Scientist: The target is thioredoxin from Mycoplasmatota: MTVINSSQEFKKTLEENERVLVDFYADWCGPCKMMAPLFEQASKEVTGVTFAKLNVDVVAEVAQEFQIFSIPTTIAFLKGKMVGQPTPGFMPKEQIIKLANTLKSE

The starting nanobody, numbered sequentially along its chain, is: QVQLQESGGGLVQPGGSLRLSCAASGLTSDLYLMSWYRQAPGKERELVATTDNRSDYIQYADSVKGRFTISRDNAKNTVSLQMNSLKPEDTAVYYCNLNELEDSTVDDYWGQGTQVTVSS

Predicted structure:
């Protein structure tokens, strides 16, 4: 699990890793707290994908860049580019795994 | 141990309405989410709506936004799903789900399901 604490760390994470799944969260967010352990479990079950977390109160500039209007929101990146649309809202572990696995296929 | 009881399913014509209810008992944590999922025959189970017990968090699947409304009764630990403008595509078994966060572990509980059928 990668923790992103700055805009520079965000860019570095996307540059260094081909497949990245980012959880945008905040500490005050109940559903984010509920999803956090599920996201970590998924990170241990899916290989070849970098799972990262970004606190929107710490790295507000990145959250604004991607227009994060609700949390939690999950964004998938392939070769530094967003794939599909942001996935707003809580996801159970099976859906997190499914989303991560889309980055490993065509 | 948490137990969930759904009710309110049935047969309705297209354009009709139904209200589902789910009551939870045996809760031990002060943070939980209650959700409605649905599963149509031959399809994967999908999230329909979610709410939490502490804030005004509400989440809907895109396919039901503007038609379905989730609400809570904190005194009864009950969540309801008002389903308006029902379509044949809404036909499914609807499941109540509860996620309870306890000491960094999430416990997952499911009701037995209630059938909703939208047919002319």
């Amino acid at each position: 699990m990668t923790v992103i604490n700055s805009s520079q760390e965000f860019k570095k994470t996307l540059e260094e890793n081909e497949r990245v799944l980012v959880d945008f969260y905040a500490d005050w967010c109940g559903p984010c707290k509920m999803m956090a352990p599920l996201f970590e479990q998924a990170s241990k079950e899916v290989t070849g994908v970098t799972f990262a977390k970004l606190n929107v109160d710490v790295v507000a500039e990145v959250a604004q860049e991607f227009q994060i209007f609700s949390i939690p929101t999950t964004i998938a990146f392939l070769k530094g580019k967003m794939v599909g649309q942001p996935t707003p809202g809580f996801m159970p572990k099976e859906q997190i795994i499914k989303l991560a696995n889309t980055l490993k296929s065509e | 141990q948490v137990q969930l009881q759904e009710s309110g399913g049935g047969l309705v014509q297209p354009g009709g309405s139904l209200r589902l209810s789910c009551a939870a008992s045996g809760l031990t944590s002060d943070l939980y989410l209650m959700s409605w999922y649905r599963q149509a025959p031959g399809k994967e189970r999908e999230l329909v709506a979610t709410t939490d017990n502490r804030s005004d968090y509400i989440q809907y699947a895109d396919s039901v936004k503007g038609r379905f409304t989730i609400s809570r009764d904190n005194a009864k630990n009950t969540v309801s799903l008002q389903m308006n403008s029902l379509k044949p595509e809404d036909t499914a078994v609807y499941y109540c789900n509860l996620n309870e966060l306890e000491d960094s572990t999430v416990d997952d509980y499911w009701g037995q399901g209630t059938q909703v059928t939208v047919s002319s």

All structures and effects on binding here are computed, not measured.

What happens with L101D+V106L in CDR3?

Colleague: That design is expected to be a much weaker binder. Originally, the binder's Leu101 lies against the target's Lys33 and Met34, while its Val106 meets the target's Met34, Pro37 and Leu38. With both replaced, no reliable binding arrangement emerges. A charged aspartate may suit this largely nonpolar helix poorly, or leucine may crowd it, but the two effects cannot be separated.

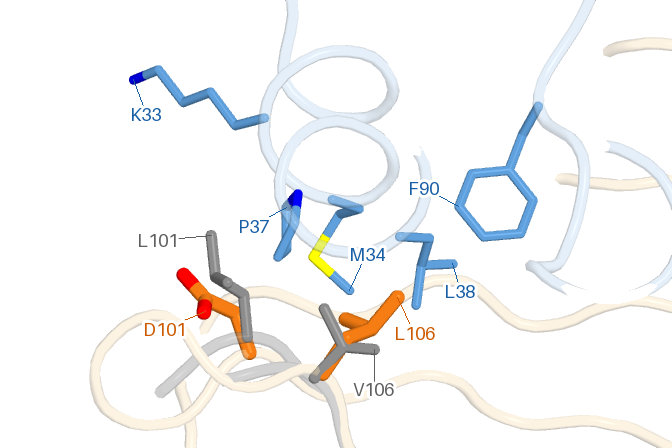
L101D+V106L beside target Lys33, Met34, Pro37 and Leu38, with old side chains gray, new ones orange and target residues blue. Dashes in these pictures mark polar contacts in a single prediction; the discussion ignores those that don't recur across predictions.

Scientist: What about R54Q+V106F?

Colleague: Again, a much weaker binder is expected, and its placement is uncertain. The binder's Arg54, in CDR2, has no lasting target contact to lose. That casts suspicion on the bulky phenylalanine, which may not fit where valine meets the target's helix, though neither substitution is seen alone.

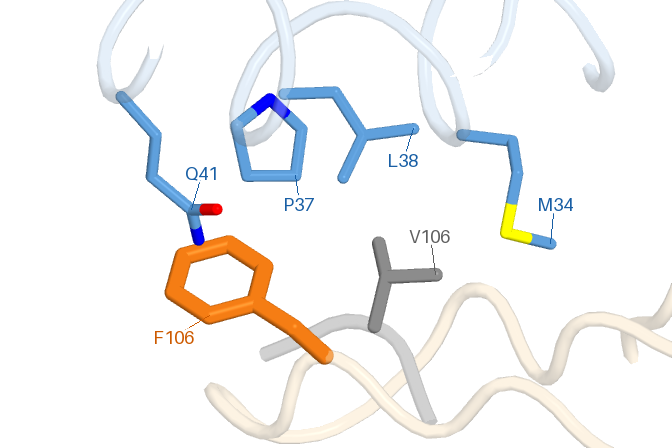
V106F laid onto the earlier design's pose, near target Met34, Pro37, Leu38 and Gln41.

Scientist: How does L31Y in CDR1 fare?

Colleague: It is expected to be a stronger binder and becomes the best design so far. The binder's Leu31 rests against the target's Gly30 and Lys33, whereas tyrosine covers Gly30 and Met34. Glycine has no side chain, so it leaves room for a flat ring to approach the helix. Aromatic rings also pair well with methionine, which may add to the gain.

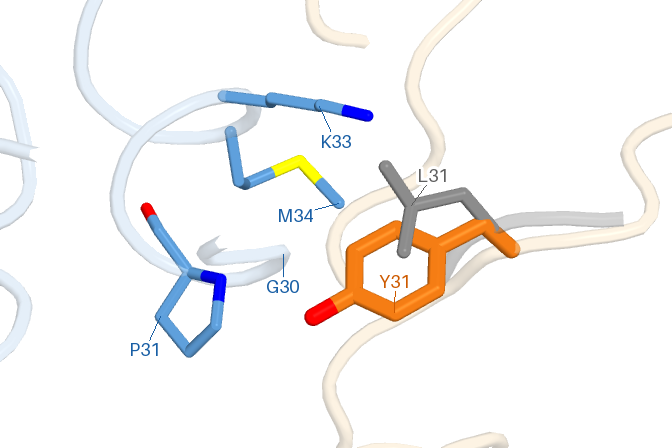
L31Y with target Gly30, Pro31, Lys33 and Met34.

Scientist: Keeping Tyr31, what does L33F in the same loop do?

Colleague: The prediction is a far weaker binder. The binder's Leu33 touches both Met34 and Phe90 of the target, and with phenylalanine there the complex cannot be modelled with confidence. Both side chains are hydrophobic, so the likely problem is the ring's size or shape.

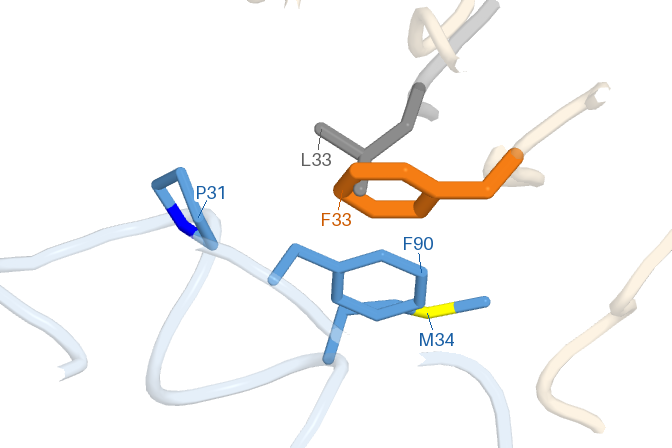
L33F near target Pro31, Met34 and Phe90.

Scientist: And L101V in CDR3?

Colleague: This one is expected to be a weaker binder than the best design so far. The binder's Leu101 reaches the target's Lys33 and Met34, but the shorter valine keeps only Met34. Lysine has a long hydrocarbon stem beneath its charged tip, and leucine's extra reach probably lets it use that surface.

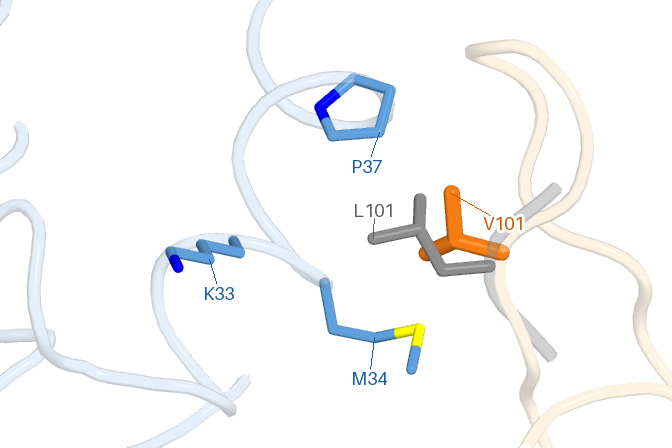
L101V with target Lys33, Met34 and Pro37.

Scientist: Next door, what comes of E100L?

Colleague: We should expect a weaker binder. Glutamate and leucine at this CDR3 position both just graze the target's Met34, so the added hydrophobic surface finds no new partner. The contacts do not explain the loss itself.

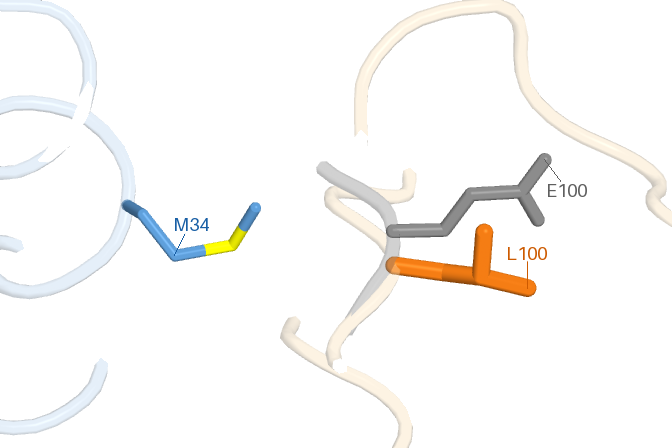
E100L near target Met34.

Scientist: Back in CDR1, how does L33D do?

Colleague: It is expected to be a far weaker binder. Leucine's contacts with the target's Met34 and Phe90 give way to a model with no dependable placement. Aspartate would have to shed water to sit between those nonpolar side chains, and neither can compensate its charge, which plausibly accounts for the drop.

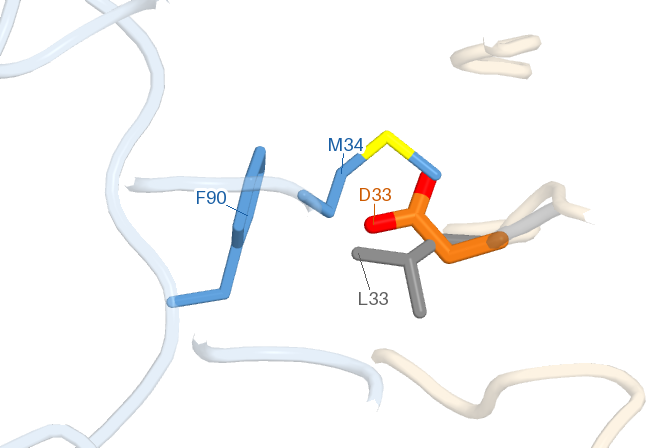
L33D laid onto the earlier design's pose, beside target Met34 and Phe90.

Scientist: What is the effect of Y31A?

Colleague: A much weaker binder is predicted. Alanine removes the ring that covers the target's Gly30 and Met34, and the nanobody no longer settles convincingly on the target. A methyl group is presumably too small to replace that surface.

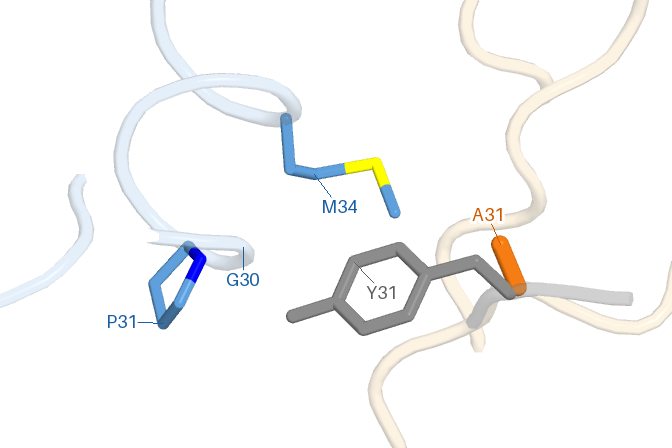
Y31A laid onto the earlier design's pose, near target Gly30, Pro31 and Met34.

Scientist: And Y31P at the same position?

Colleague: That too is expected to be a far weaker binder, with an unresolved binding mode. Proline's small ring folds back onto its own backbone, so it probably cannot span the target's Gly30 and Met34 as tyrosine does. It may also distort CDR1.

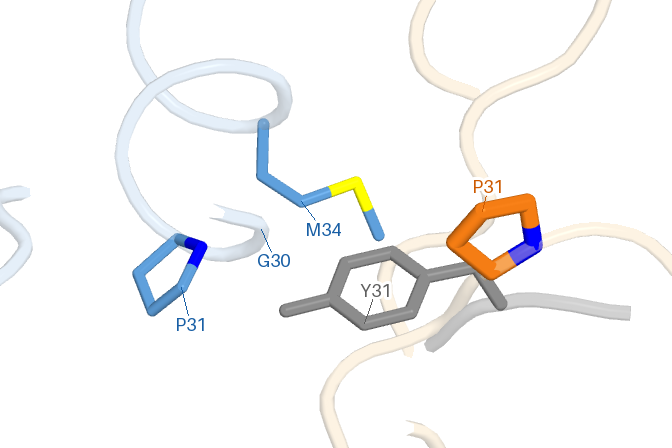
Y31P with target Gly30, Pro31 and Met34.

Scientist: What does S104E in CDR3 bring?

Colleague: The design is expected to bind about as well as the best design so far, and it is not adopted. Serine and glutamate each only brush the target's Pro37. The position seems to lie at the rim of the interface, where a charge can stay in water.

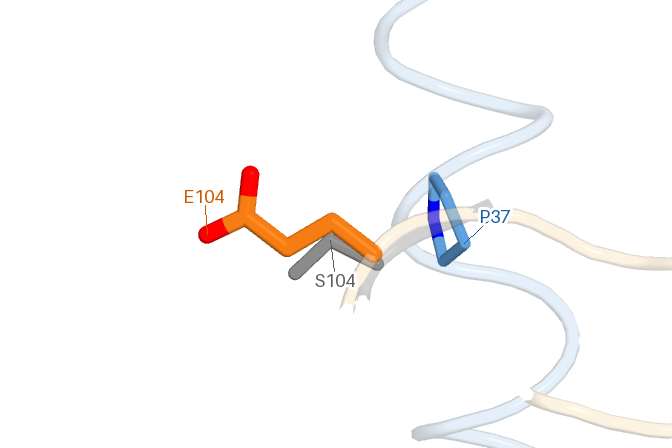
S104E near target Pro37.

Scientist: How about Y31Q in CDR1?

Colleague: Expect a much weaker binder. Glutamine leaves the target's Gly30 and makes only a glancing contact with its Met34, suggesting that a flexible polar chain cannot stand in for the ring. Elsewhere, the binder's Leu101 loses the target's Lys33, and its Asp108 comes close to the target's Glu94, where the two negative charges may repel.

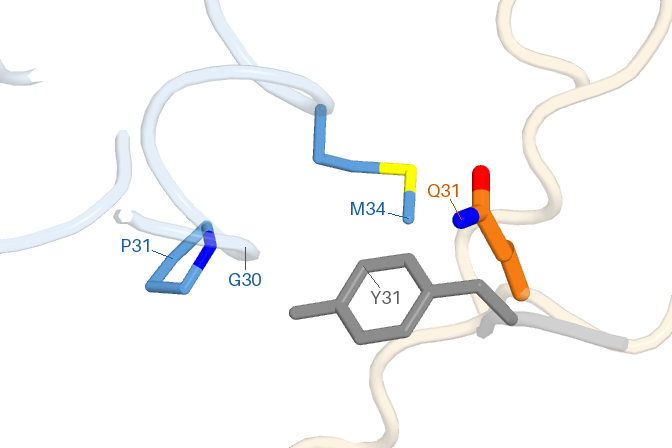
Y31Q with target Gly30, Pro31 and Met34.

Scientist: Returning to CDR3, what about S104L?

Colleague: This design is expected to be a far weaker binder. Like serine, leucine only skims the target's Pro37, so the contacts do not account for so large a fall. Since glutamate is tolerated, this apparently exposed spot may prefer a polar side chain.

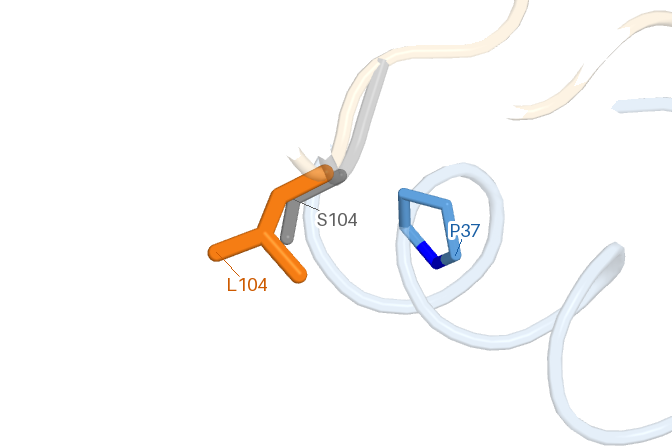
S104L near target Pro37.

Scientist: What happens when N99L+S104E go into CDR3 together?

Colleague: The pair is expected to give a stronger binder, and this is now the best design so far. In the previous best, the binder's Asn99 contacts only the target's Met34, while Leu99 engages Phe90 as well. The binder's Glu104 stays at the fringe of the target's Pro37. Because S104E alone changes little, the gain probably comes from leucine, which replaces a polar amide beside two hydrophobic side chains.

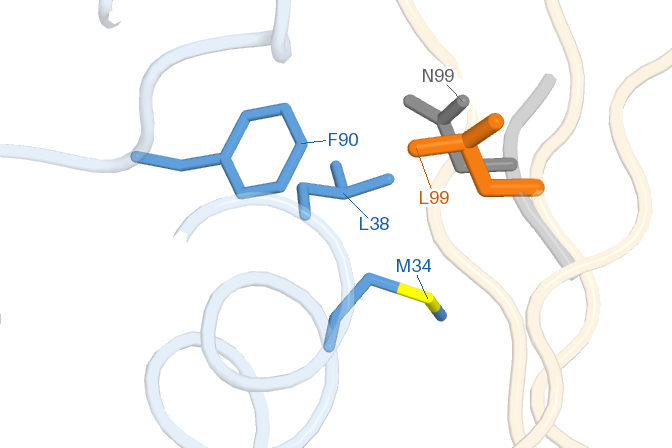
N99L with target Met34, Leu38 and Phe90.

Scientist: With Tyr31, Leu99 and Glu104 in the binder, how does L33N fare?

Colleague: It comes out as a much weaker binder in the predictions. Asparagine keeps the target's Met34 but loses its Phe90. The binder's Leu101 also slips off the target's Lys33, and its Val106 off Met34. A new hydrogen bond from the binder's Tyr31 to the backbone of target Gly30 does not appear to compensate. Asparagine is close to leucine in size, so polarity is the likely trouble.

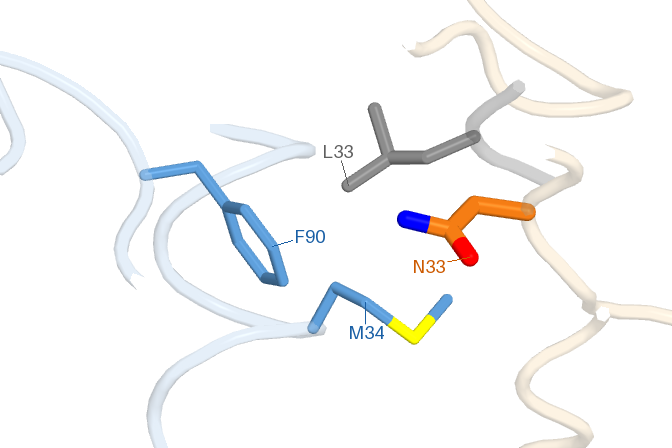
L33N beside target Met34 and Phe90.

Scientist: And S55R+L101I, in CDR2 and CDR3?

Colleague: A weaker binder is expected. Neither serine nor arginine at binder position 55 holds a target contact. Isoleucine at 101 retains the target's Met34 but misses Lys33, just as valine does. Both branch right beside the backbone, so leucine's shape may matter here, although a contribution from the arginine cannot be excluded.

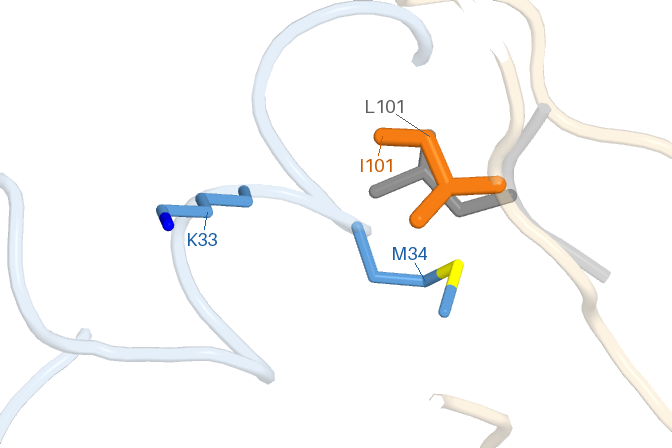
L101I with target Lys33 and Met34.

Scientist: What does E104I do in CDR3?

Colleague: It is expected to be a weaker binder than the best design so far. Contact with the target's Pro37 is marginal before and after, and offers no explanation. The pattern does fit a preference for polar residues, since serine and glutamate fare alike while leucine and isoleucine both lose ground.

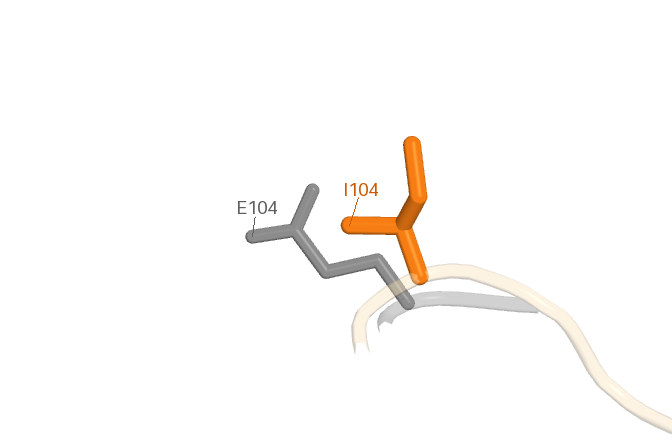
E104I, with no target residue close enough to be drawn.

Scientist: What about Y31Q+L33I in CDR1?

Colleague: Together they are expected to make a far weaker binder. The binder's Gln31 has only faint contacts with the target's Gly30, Lys33 and Met34. Its Ile33 preserves leucine's contacts with the target's Met34 and Phe90, but its Leu99 loses Met34. Y31Q already does great harm alone, so this says little about whether isoleucine is acceptable.

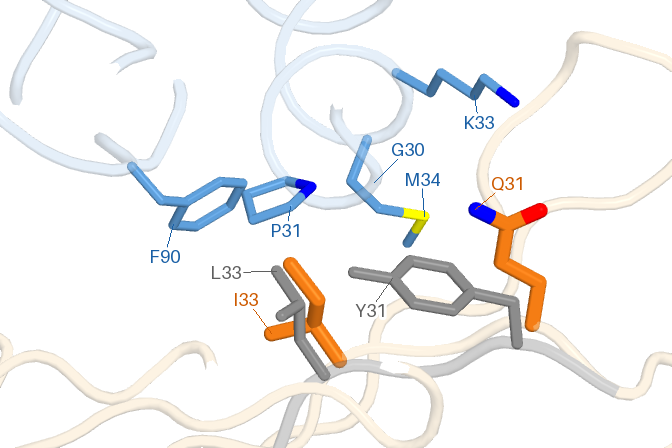
Y31Q+L33I with target Gly30, Pro31, Lys33, Met34 and Phe90.

Scientist: And Y32N, between those two positions?

Colleague: This design is expected to be a stronger binder, making it the best design so far. Tyrosine and asparagine both sit at the very edge of the target's Met34, so direct contacts do not explain the gain. The smaller residue might help CDR1 position its neighbors, but that is conjecture.

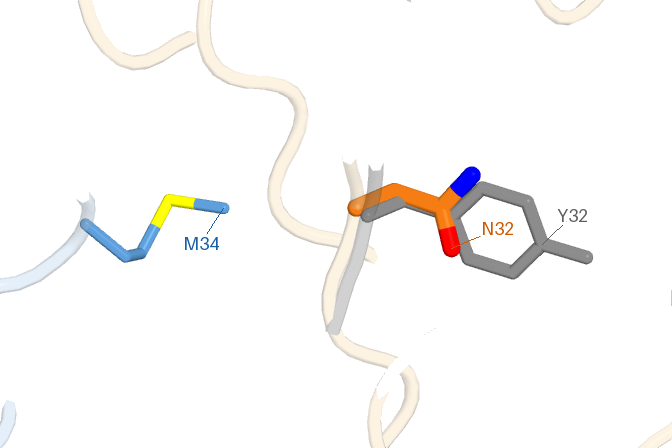
Y32N near target Met34.

Scientist: Which design is best overall?

Colleague: That one, carrying L31Y+Y32N+N99L+S104E. It is expected to be a much stronger binder than the starting nanobody, and its interface is modelled with confidence. Its sequence is: QVQLQESGGGLVQPGGSLRLSCAASGLTSDYNLMSWYRQAPGKERELVATTDNRSDYIQYADSVKGRFTISRDNAKNTVSLQMNSLKPEDTAVYYCNLLELEDETVDDYWGQGTQVTVSS

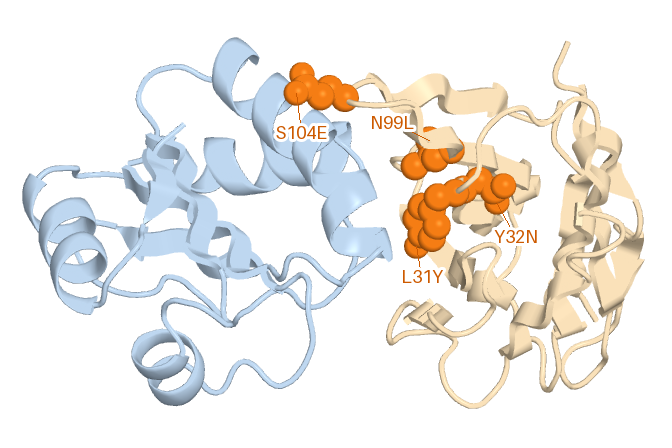
The whole final complex, with the target pale blue, the binder pale orange and side chains that differ from the start as orange spheres.

Scientist: So what does this target want from a binder?

Colleague: The predictions favor well-fitted hydrophobic side chains around the target's Met34 and Phe90. The binder's Leu33 and Leu99 contact both. Its Tyr31 lays a ring over the target's Gly30 and Met34, its Leu101 reaches Lys33 and Met34, and its compact Val106 meets Met34, Pro37 and Leu38.

Other contacts surround this core, though no substitution tests them. The binder's Tyr57 and Gln59 hydrogen-bond to the backbone of target Phe90 and lie against the target's Pro31 and Gly89, respectively. In the framework, Tyr37 rests on the target's Pro92, while Glu44 and Arg45 form salt bridges with the target's Lys98 and Glu94.

At the binder's rim, the predictions favor asparagine over tyrosine at 32, glutamate over leucine at 100, and serine or glutamate at 104. They argue against alanine, proline or glutamine at 31, and against phenylalanine or polar residues at 33. Valine and probably isoleucine are poorer choices at 101, and larger residues at 106 are suspect, though seen only in combinations. Hydrophobic side chains are favored where they fit the target's nonpolar patch, and are best avoided where they would only graze its edge.